**Sequential substitutions in a minibinder against the urease accessory protein UreE**

Target, UreE from Pseudomonadota (possibly one domain of it): MIKLTNKIEQAEQIEATLTLPLQSRIKSRLRVTLDDGRDAGLLLPRGTTLKEGDLLSTDSGLVIRIKAADETLSIVETDDPHLLSRACYHLGNRHVSIQIEAGRISYPHDHVLDEMLAGLGLQVTVAEAPFEPEPGAYGGSADQGRQHQGHSHAHHH
Starting minibinder, 87 residues: QDDDDDDFDNDDGDDDDDDYRRRRRRLLRILIRLTSMLRRLEYRLRQYDDDDFDDAPDPEGKILEAIYRILKKIYRIFYRALYEREQ

The two are predicted to dock like this:
């Protein structure tokens, strides 16, 4: 089993790729299958998250590149910022992870949530794409499985 | 929506359509609530170690996973009632 223990910045040679969805990229210790079929393990420091293009190495110097897998997402695009704000509010109120872009949001596909947003007057489409949800407002990762950072609301008093 | 009073009878002679719409709204509200509960459990489950290399999982994580599975079954029942069968 190939053991991926280090995240590195550069490499001359890439041995293989590892395609993972977000739910796997936020785990630091996980059994995986490389894209070439070899059995491997992520044995990274706790709290390590992975994004498209990250490089991992073994102790022996084999280098693996991370690819963000496509996931089935529901996508809302609108020119109406009020409607977009309402969508974000209602999805957030249901603890849904959302990716926010100018005029666009996406979330893991869910027929029930799609119908909820359709009821607000939004058109929802479904597509395959990588998913990168909005992080927490105070520097904590709300939906990425990271450890909670020290909470800063005590500093607002 | 003006249908909050439930017994609003449009003069259509199709009380079945009003009953269908009210039933559909109720089922959708239940599913949205179940979705919220499932998402909260998914978030809590991320706090427990999913370490494939250590086979001693946290007992609280096991309990929460069991609750999650039960709620998923309930969710599927209501989902089928709303989307996969005529109401």
């Amino acid at each position: 089993m190939i053991k991926l223990t280090n995240k590195i910045e550069q490499a001359e040679q890439i041995e293989a790729t590892l395609t993972l969805p977000l739910q796997s990229r936020i785990k630091s210790r996980l059994r995986v299958t490389l894209d070439d079929g070899r059995d491997a393990g992520l044995l990274l420091p706790r709290g390590t998250t992975l994004k498209e293009g990250d490089l991992l190495s073994t102790d022996s110097g084999l280098v693996i590149r991370i690819k963000a897998a496509d996931e089935t997402l529901s996508i809302v695009e609108t020119d109406d910022p009020h409607l977009l704000s309402r969508a974000c509010y209602h999805l957030g109120n249901r603890h849904v992870s959302i990716q926010i872009e100018a005029g666009r949001i996406s979330y893991p596909h869910d027929h029930v949530l799609d119908e909820m947003l359709a009821g607000l007057g939004l058109q929802v489409t479904v597509a395959e794409a990588p998913f990168e949800p909005e992080p927490g407002a105070y520097g904590g990762s709300a939906d990425q499985g990271r450890q909670h950072q020290g909470h800063s609301h005590a500093h607002h008093h | 929506q003006d249908d909050d009073d439930d017994d609003f009878d449009n003069d259509d002679g199709d009380d079945d359509d009003d009953d269908y719409r009210r039933r559909r709204r109720r089922l959708l509200r239940i599913l949205i609530r179940l979705t919220s509960m499932l998402r909260r459990l998914e978030y809590r489950l991320r706090q427990y170690d999913d370490d494939d290399f250590d086979d001693a999982p946290d007992p609280e994580g096991k309990i929460l996973e069991a609750i999650y599975r039960i709620l998923k079954k309930i969710y599927r029942i209501f989902y089928r009632a709303l989307y996969e069968r005529e109401q």

UreE is a nickel-binding protein that helps to assemble active urease. Everything said here about structure and binding comes from computation; none of it has been measured at the bench.

The site on the target combines a nonpolar helical patch (V112, L113, M116), flanked by E115, with strand and loop residues rich in positive charge (K27, R29, R31). R94 and H95 lie between these regions. In the starting model, binder helix 1 supplies L28, L31, I32 and T35 to the helical patch, S36 to R94, and R39 and R40 to H95, with R39 also pairing with D110. Binder loop residues D50, D51 and D52 meet K27, R29 and R31, while F53 packs among M1, R29, L30, R31, G41 and L43. From binder helix 2, Y75 and Y79 pack on V112 and Y83 reaches E115. Each step below is compared with the working design, the best found so far.

1. Step 1 tests L28K + F53R + L82N. With these substitutions, binding is predicted to weaken greatly, and the working design is unchanged. L28 in helix 1 packs on target E115, loop residue F53 fills the pocket around L30 and L43, and L82 in helix 2 has no steady contact. The variant yields no reliable model, so its new contacts cannot be read. A likely factor is F53R, which puts a positive charge beside target R29 and R31, though the three substitutions are not separated.

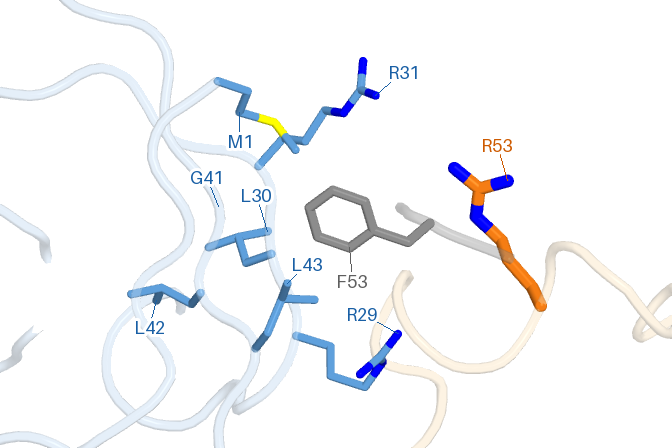
Close-up of F53R laid onto the earlier pose, with the old side chain gray, the new one orange and target residues M1, R29, L30, R31, G41, L42 and L43 blue. The close-ups each come from a single predicted structure, whose polar contacts are dashed; some don't hold up in repeat predictions, and the text doesn't count them.

2. Step 2 tests L28F + S36R. After these substitutions, the binder is predicted to hold on to the target much more loosely than the working design does, so neither is kept. L28 packs on E115 and S36, also in helix 1, packs on target R94. The interface is no longer modelled dependably. S36R may be costly because it brings a large, positively charged side chain to R94, which is itself positive; the pair alone cannot prove this.

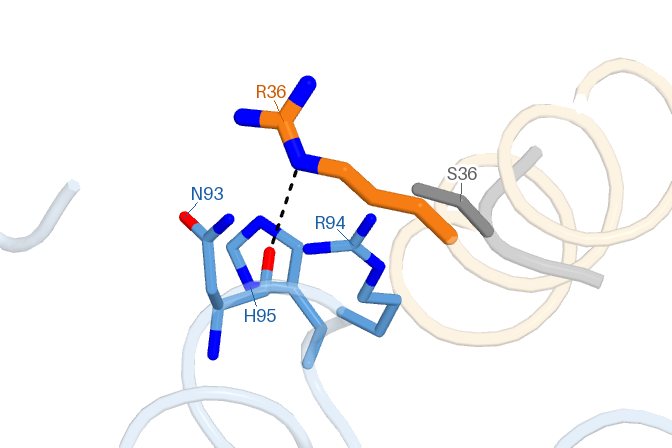
Close-up of S36R with target residues N93, R94 and H95.

3. Step 3 tests L28F + R39N + K73R. On the target, this is a probable improvement, and all three substitutions enter the working design. F28 now packs on V112 and M116 as well as E115. N39 gives up the salt bridge of R39 with D110 but still packs on H95, and its side chain hydrogen-bonds to the backbone of R94. Residue 73, in helix 2, has no steady contact either way, while the unchanged Y75 gains a hydrogen bond to D110. The larger aromatic surface at 28 plausibly helps, but the gain belongs to the set.

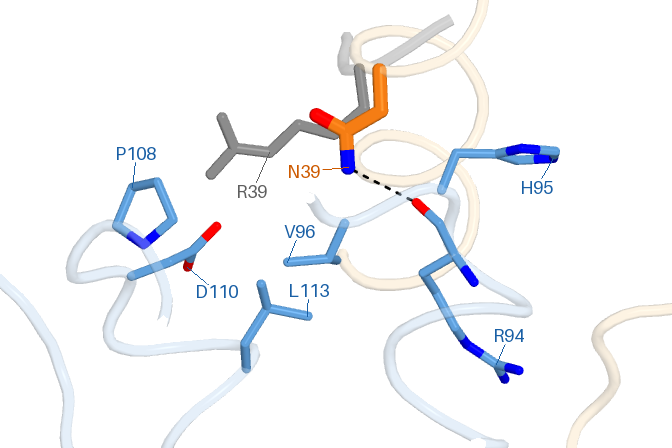
Close-up of R39N with target residues R94, H95, V96, P108, D110 and L113.

4. Step 4 tests F28E + R40K + A56V. Binding with these substitutions is predicted to worsen greatly, and the working design stays as it was. F28 covers V112, E115 and M116; R40 packs on and hydrogen-bonds to H95; A56, in the loop, has no steady contact. No trustworthy pose emerges. F28E probably hurts by placing a negative charge next to target E115 and against nonpolar V112 and M116, although R40K and A56V are not excluded.

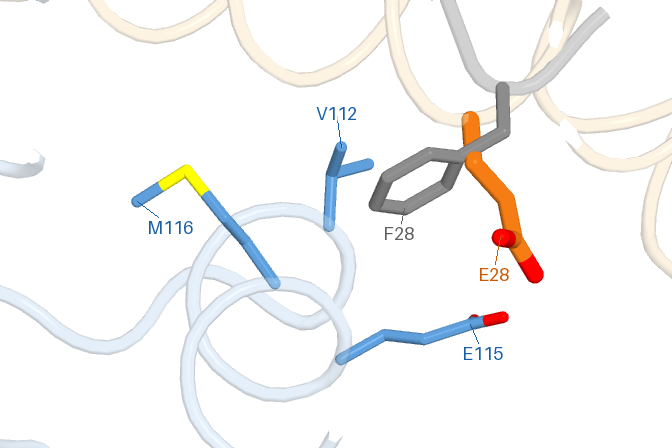
Close-up of F28E laid onto the earlier pose, with target residues V112, E115 and M116.

5. Step 5 tests R24T + S36Q + Y43F. Against the working design, this variant likely loses on binding by a wide margin, and it is set aside. All three positions are in helix 1. R24 has only slight contact with E115, Y43 only slight contact with D143 and Q147, and S36 packs on R94. The replacements have no dependable modelled contacts. The greater bulk of glutamine at 36 may be poorly tolerated, but the step does not isolate it.

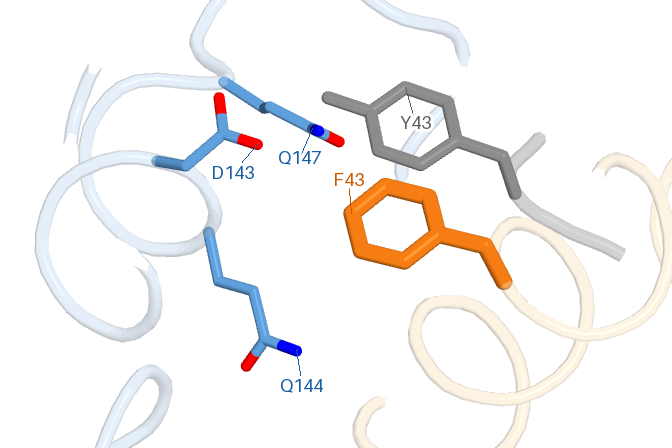
Close-up of Y43F laid onto the earlier pose, with target residues D143, Q144 and Q147.

6. Step 6 tests D3E + N39D + F53Y. The variant's affinity for the target is estimated to be far lower than that of the working design, which therefore stands. D3, near the start of the chain, touches nothing steadily. N39 bonds to the R94 backbone and packs on H95, and F53 fills its strand pocket. The model gives no firm placement for the variant. N39D may be unfavorable because it adds a negative charge in the neighborhood of target D110, but F53Y changes at the same time.

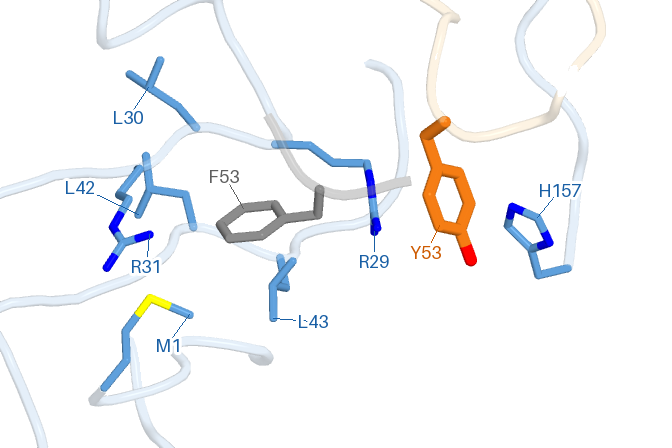
Close-up of F53Y laid onto the earlier pose, with target residues M1, R29, L30, R31, L42, L43 and H157.

7. Step 7 tests L31A + Y43H + E60R. With these substitutions, binding is predicted to weaken greatly, and none is carried forward. L31 in helix 1 packs on V112, Y43 grazes D143 and Q147, and E60 in helix 2 has no steady contact. The resulting interface cannot be modelled with confidence. L31A is the most plausible cause, since alanine offers much less nonpolar surface to V112, but the other two substitutions remain possible contributors.

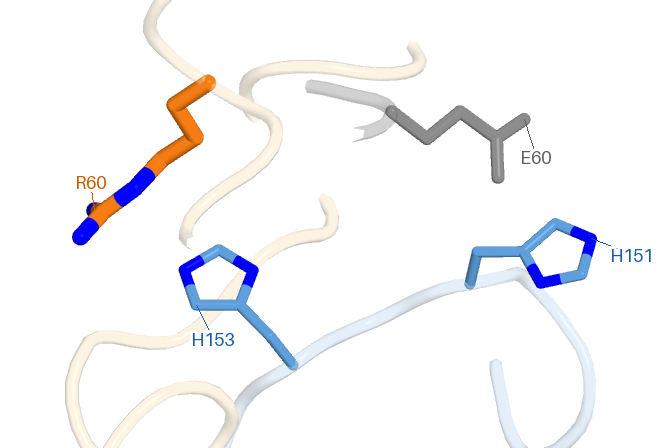
Close-up of E60R laid onto the earlier pose, with target residues H151 and H153.

8. Step 8 tests I32L + S36R. After these substitutions, the binder is predicted to hold on to the target much more loosely than the working design does, and it is not adopted. I32 packs on R94, V112 and M116, one helical turn from S36, which packs on R94. The model does not settle on a usable pose. Leucine is close to isoleucine in size and polarity, so the charge of S36R near R94 is the likelier problem, as it may be in step 2.

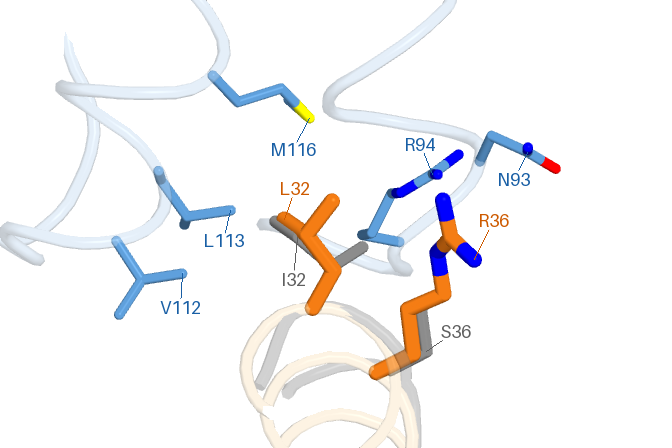
Close-up of I32L + S36R laid onto the earlier pose, with target residues N93, R94, V112, L113 and M116.

9. Step 9 tests D3A + S36T + D52N. On the target, this is a probable wash, and the working design is retained. T36 still packs on R94, as S36 does, and position 3 remains free of steady contact. In the loop, D52 packs on L30 and R31 and its side chain hydrogen-bonds to the R31 backbone; N52 loses these contacts. Threonine is small and uncharged like serine, which may explain why it fits. The contacts do not explain why the loss at 52 costs so little.

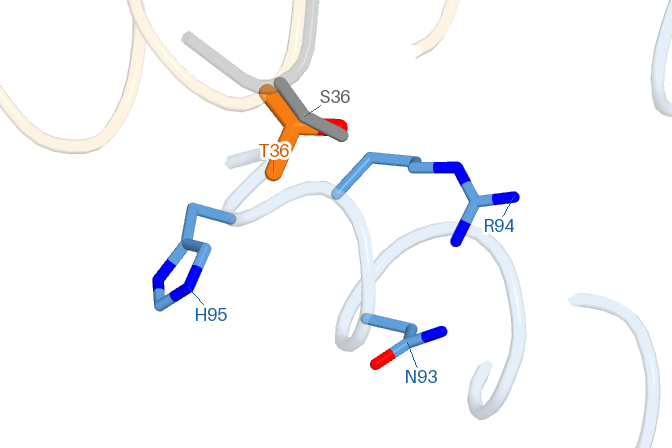
Close-up of S36T with target residues N93, R94 and H95.

10. Step 10 tests Y43R + F53Y. Binding with these substitutions is predicted to hold about level, and the working design is not replaced. R43 packs on H95 in place of the slight contacts of Y43 with D143 and Q147. Y53 keeps most of the packing of F53, though not that on G41, and its side chain adds hydrogen bonds to the backbones of L30 and L42. Binder D49 loses its salt bridge with target R46. Tyrosine retains an aromatic ring, which probably preserves the packing, and the gains and losses may offset each other.

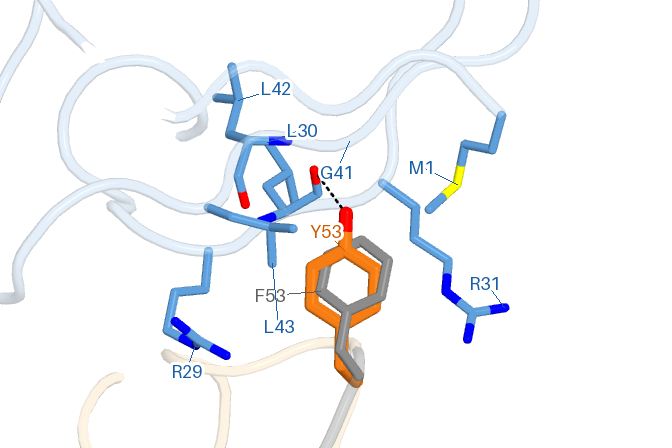
Close-up of F53Y with target residues M1, R29, L30, R31, G41, L42 and L43.

11. Step 11 tests I32L + Y43K. Against the working design, this variant likely wins on binding, and both substitutions are carried forward. L32 packs on the same residues as I32, namely R94, V112 and M116. K43 has no steady contact, where Y43 had only slight ones. The pose also shifts, and the listed contacts do not identify the source of the gain. That I32L is accepted here, without S36R, strengthens the suspicion against S36R in step 8.

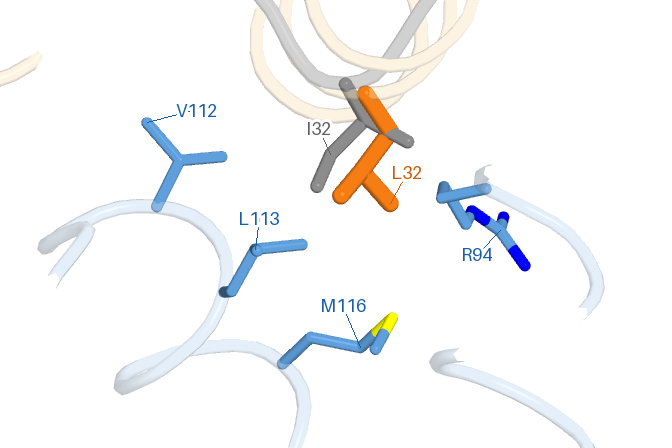
Close-up of I32L with target residues R94, V112, L113 and M116.

12. Step 12 tests T35I + F53Y. The variant's affinity for the target is estimated to be far lower than that of the working design, which is kept. T35 in helix 1 packs on L113, and F53 packs on M1, R29, L30, R31 and L43. Neither replacement has a reliable modelled position. F53Y is level in step 10, so T35I draws more suspicion, perhaps because isoleucine is bulkier than threonine; the altered background leaves this uncertain.

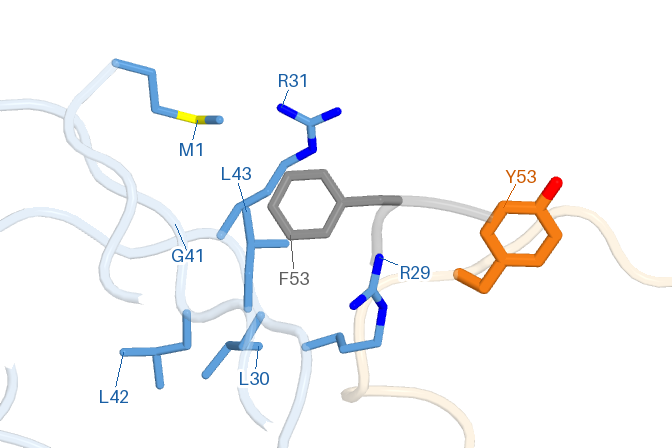
Close-up of F53Y laid onto the earlier pose, with target residues M1, R29, L30, R31, G41, L42 and L43.

13. Step 13 tests F28Y + L32F + F53V. With these substitutions, binding is predicted to weaken greatly, and the working design is unchanged. F28 and L32 share the V112 and M116 surface, and F53 occupies the strand pocket. The new side chains cannot be placed with confidence. F53V removes an aromatic ring and much nonpolar surface, a plausible cost, but F28Y and L32F also alter packing positions and the blame cannot be divided.

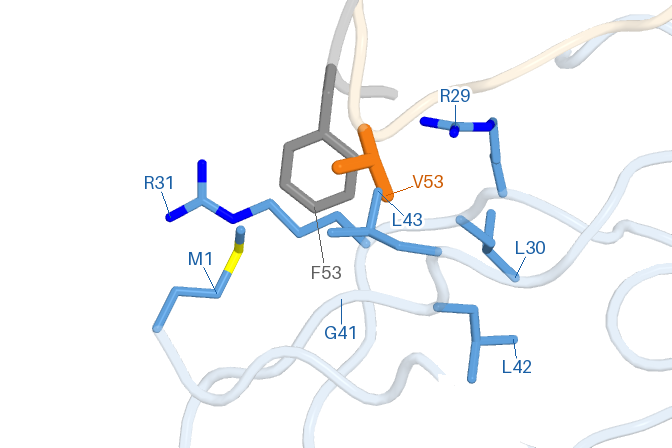
Close-up of F53V with target residues M1, R29, L30, R31, G41, L42 and L43.

14. Step 14 tests D7Q + S36R + R40I. After these substitutions, the binder is predicted to hold on to the target much more loosely than the working design does, and all three are dropped. D7 has no steady contact, S36 packs on R94, and R40 packs on H95. No dependable interface is modelled. S36R again sets positive charge near R94, the most consistent explanation, while the effect of R40I stays unresolved.

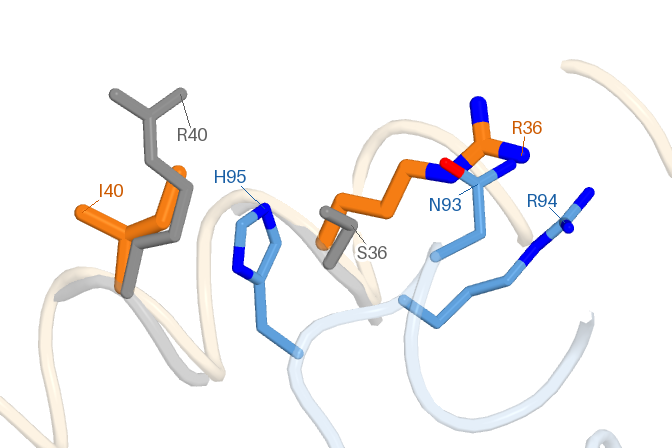
Close-up of S36R + R40I laid onto the earlier pose, with target residues N93, R94 and H95.

15. Step 15 tests R46Q + D49G + E65M. On the target, this is a probable impairment, and a large one, so the working design remains. Q46, at the end of helix 1, still packs on I26 as binder R46 does. G49, in the loop, loses the salt bridge of D49 with K27, and position 65 in helix 2 has no steady contact before or after. The binder also adopts a different pose. Loss of the negative charge at 49 is a reasonable partial explanation, but not an isolated one.

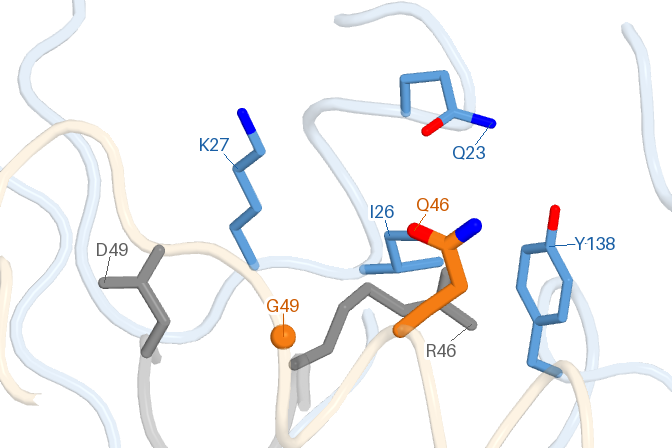
Close-up of R46Q + D49G with target residues Q23, I26, K27 and Y138.

The best design overall is the one from step 11, which carries L28F + I32L + R39N + Y43K + K73R and is predicted to bind far better than the start.
Final design: QDDDDDDFDNDDGDDDDDDYRRRRRRLFRILLRLTSMLNRLEKRLRQYDDDDFDDAPDPEGKILEAIYRILKRIYRIFYRALYEREQ

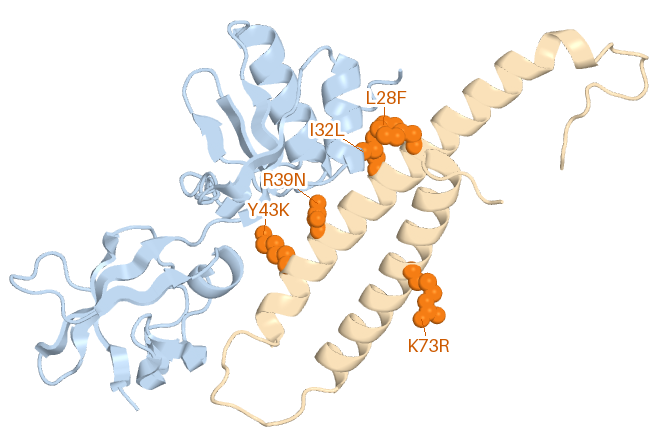
The whole final complex, with the target pale blue, the binder pale orange and the side chains that differ from the start shown as orange spheres.

The predictions favor a binder that meets this target in two ways. Along helix 1, positions 28, 31 and 32 call for nonpolar side chains against V112 and M116: phenylalanine at 28 and leucine at 31 and 32 serve in the final model, while glutamate at 28 and alanine at 31 appear only in losing sets. Position 35 packs on L113 and seems to prefer threonine to bulkier isoleucine. Position 36 should stay small and uncharged, as serine or threonine; arginine there accompanies a large predicted loss in every set that includes it. Asparagine suits 39, next to R94 and H95, whereas aspartate is doubtful. Arginine at 40 packs on H95, and neither lysine nor isoleucine is shown to replace it.

In the loop, acidic residues at 49 to 51 match the positive charge of K27, R29 and R46 on the target, though asparagine at 52 is tolerated in one set. Position 53 wants an aromatic ring: phenylalanine is the safest choice, tyrosine is level in one set, and arginine and valine occur only in losing ones. On helix 2, Y75, Y79 and Y83 complete the contact with H111, V112 and E115, but no step tests them. The main things to avoid are positive charge beside R94 or the strand arginines, negative charge beside E115, and lost nonpolar surface over V112. Because nearly every step combines substitutions, these remain predicted preferences to be tested one at a time.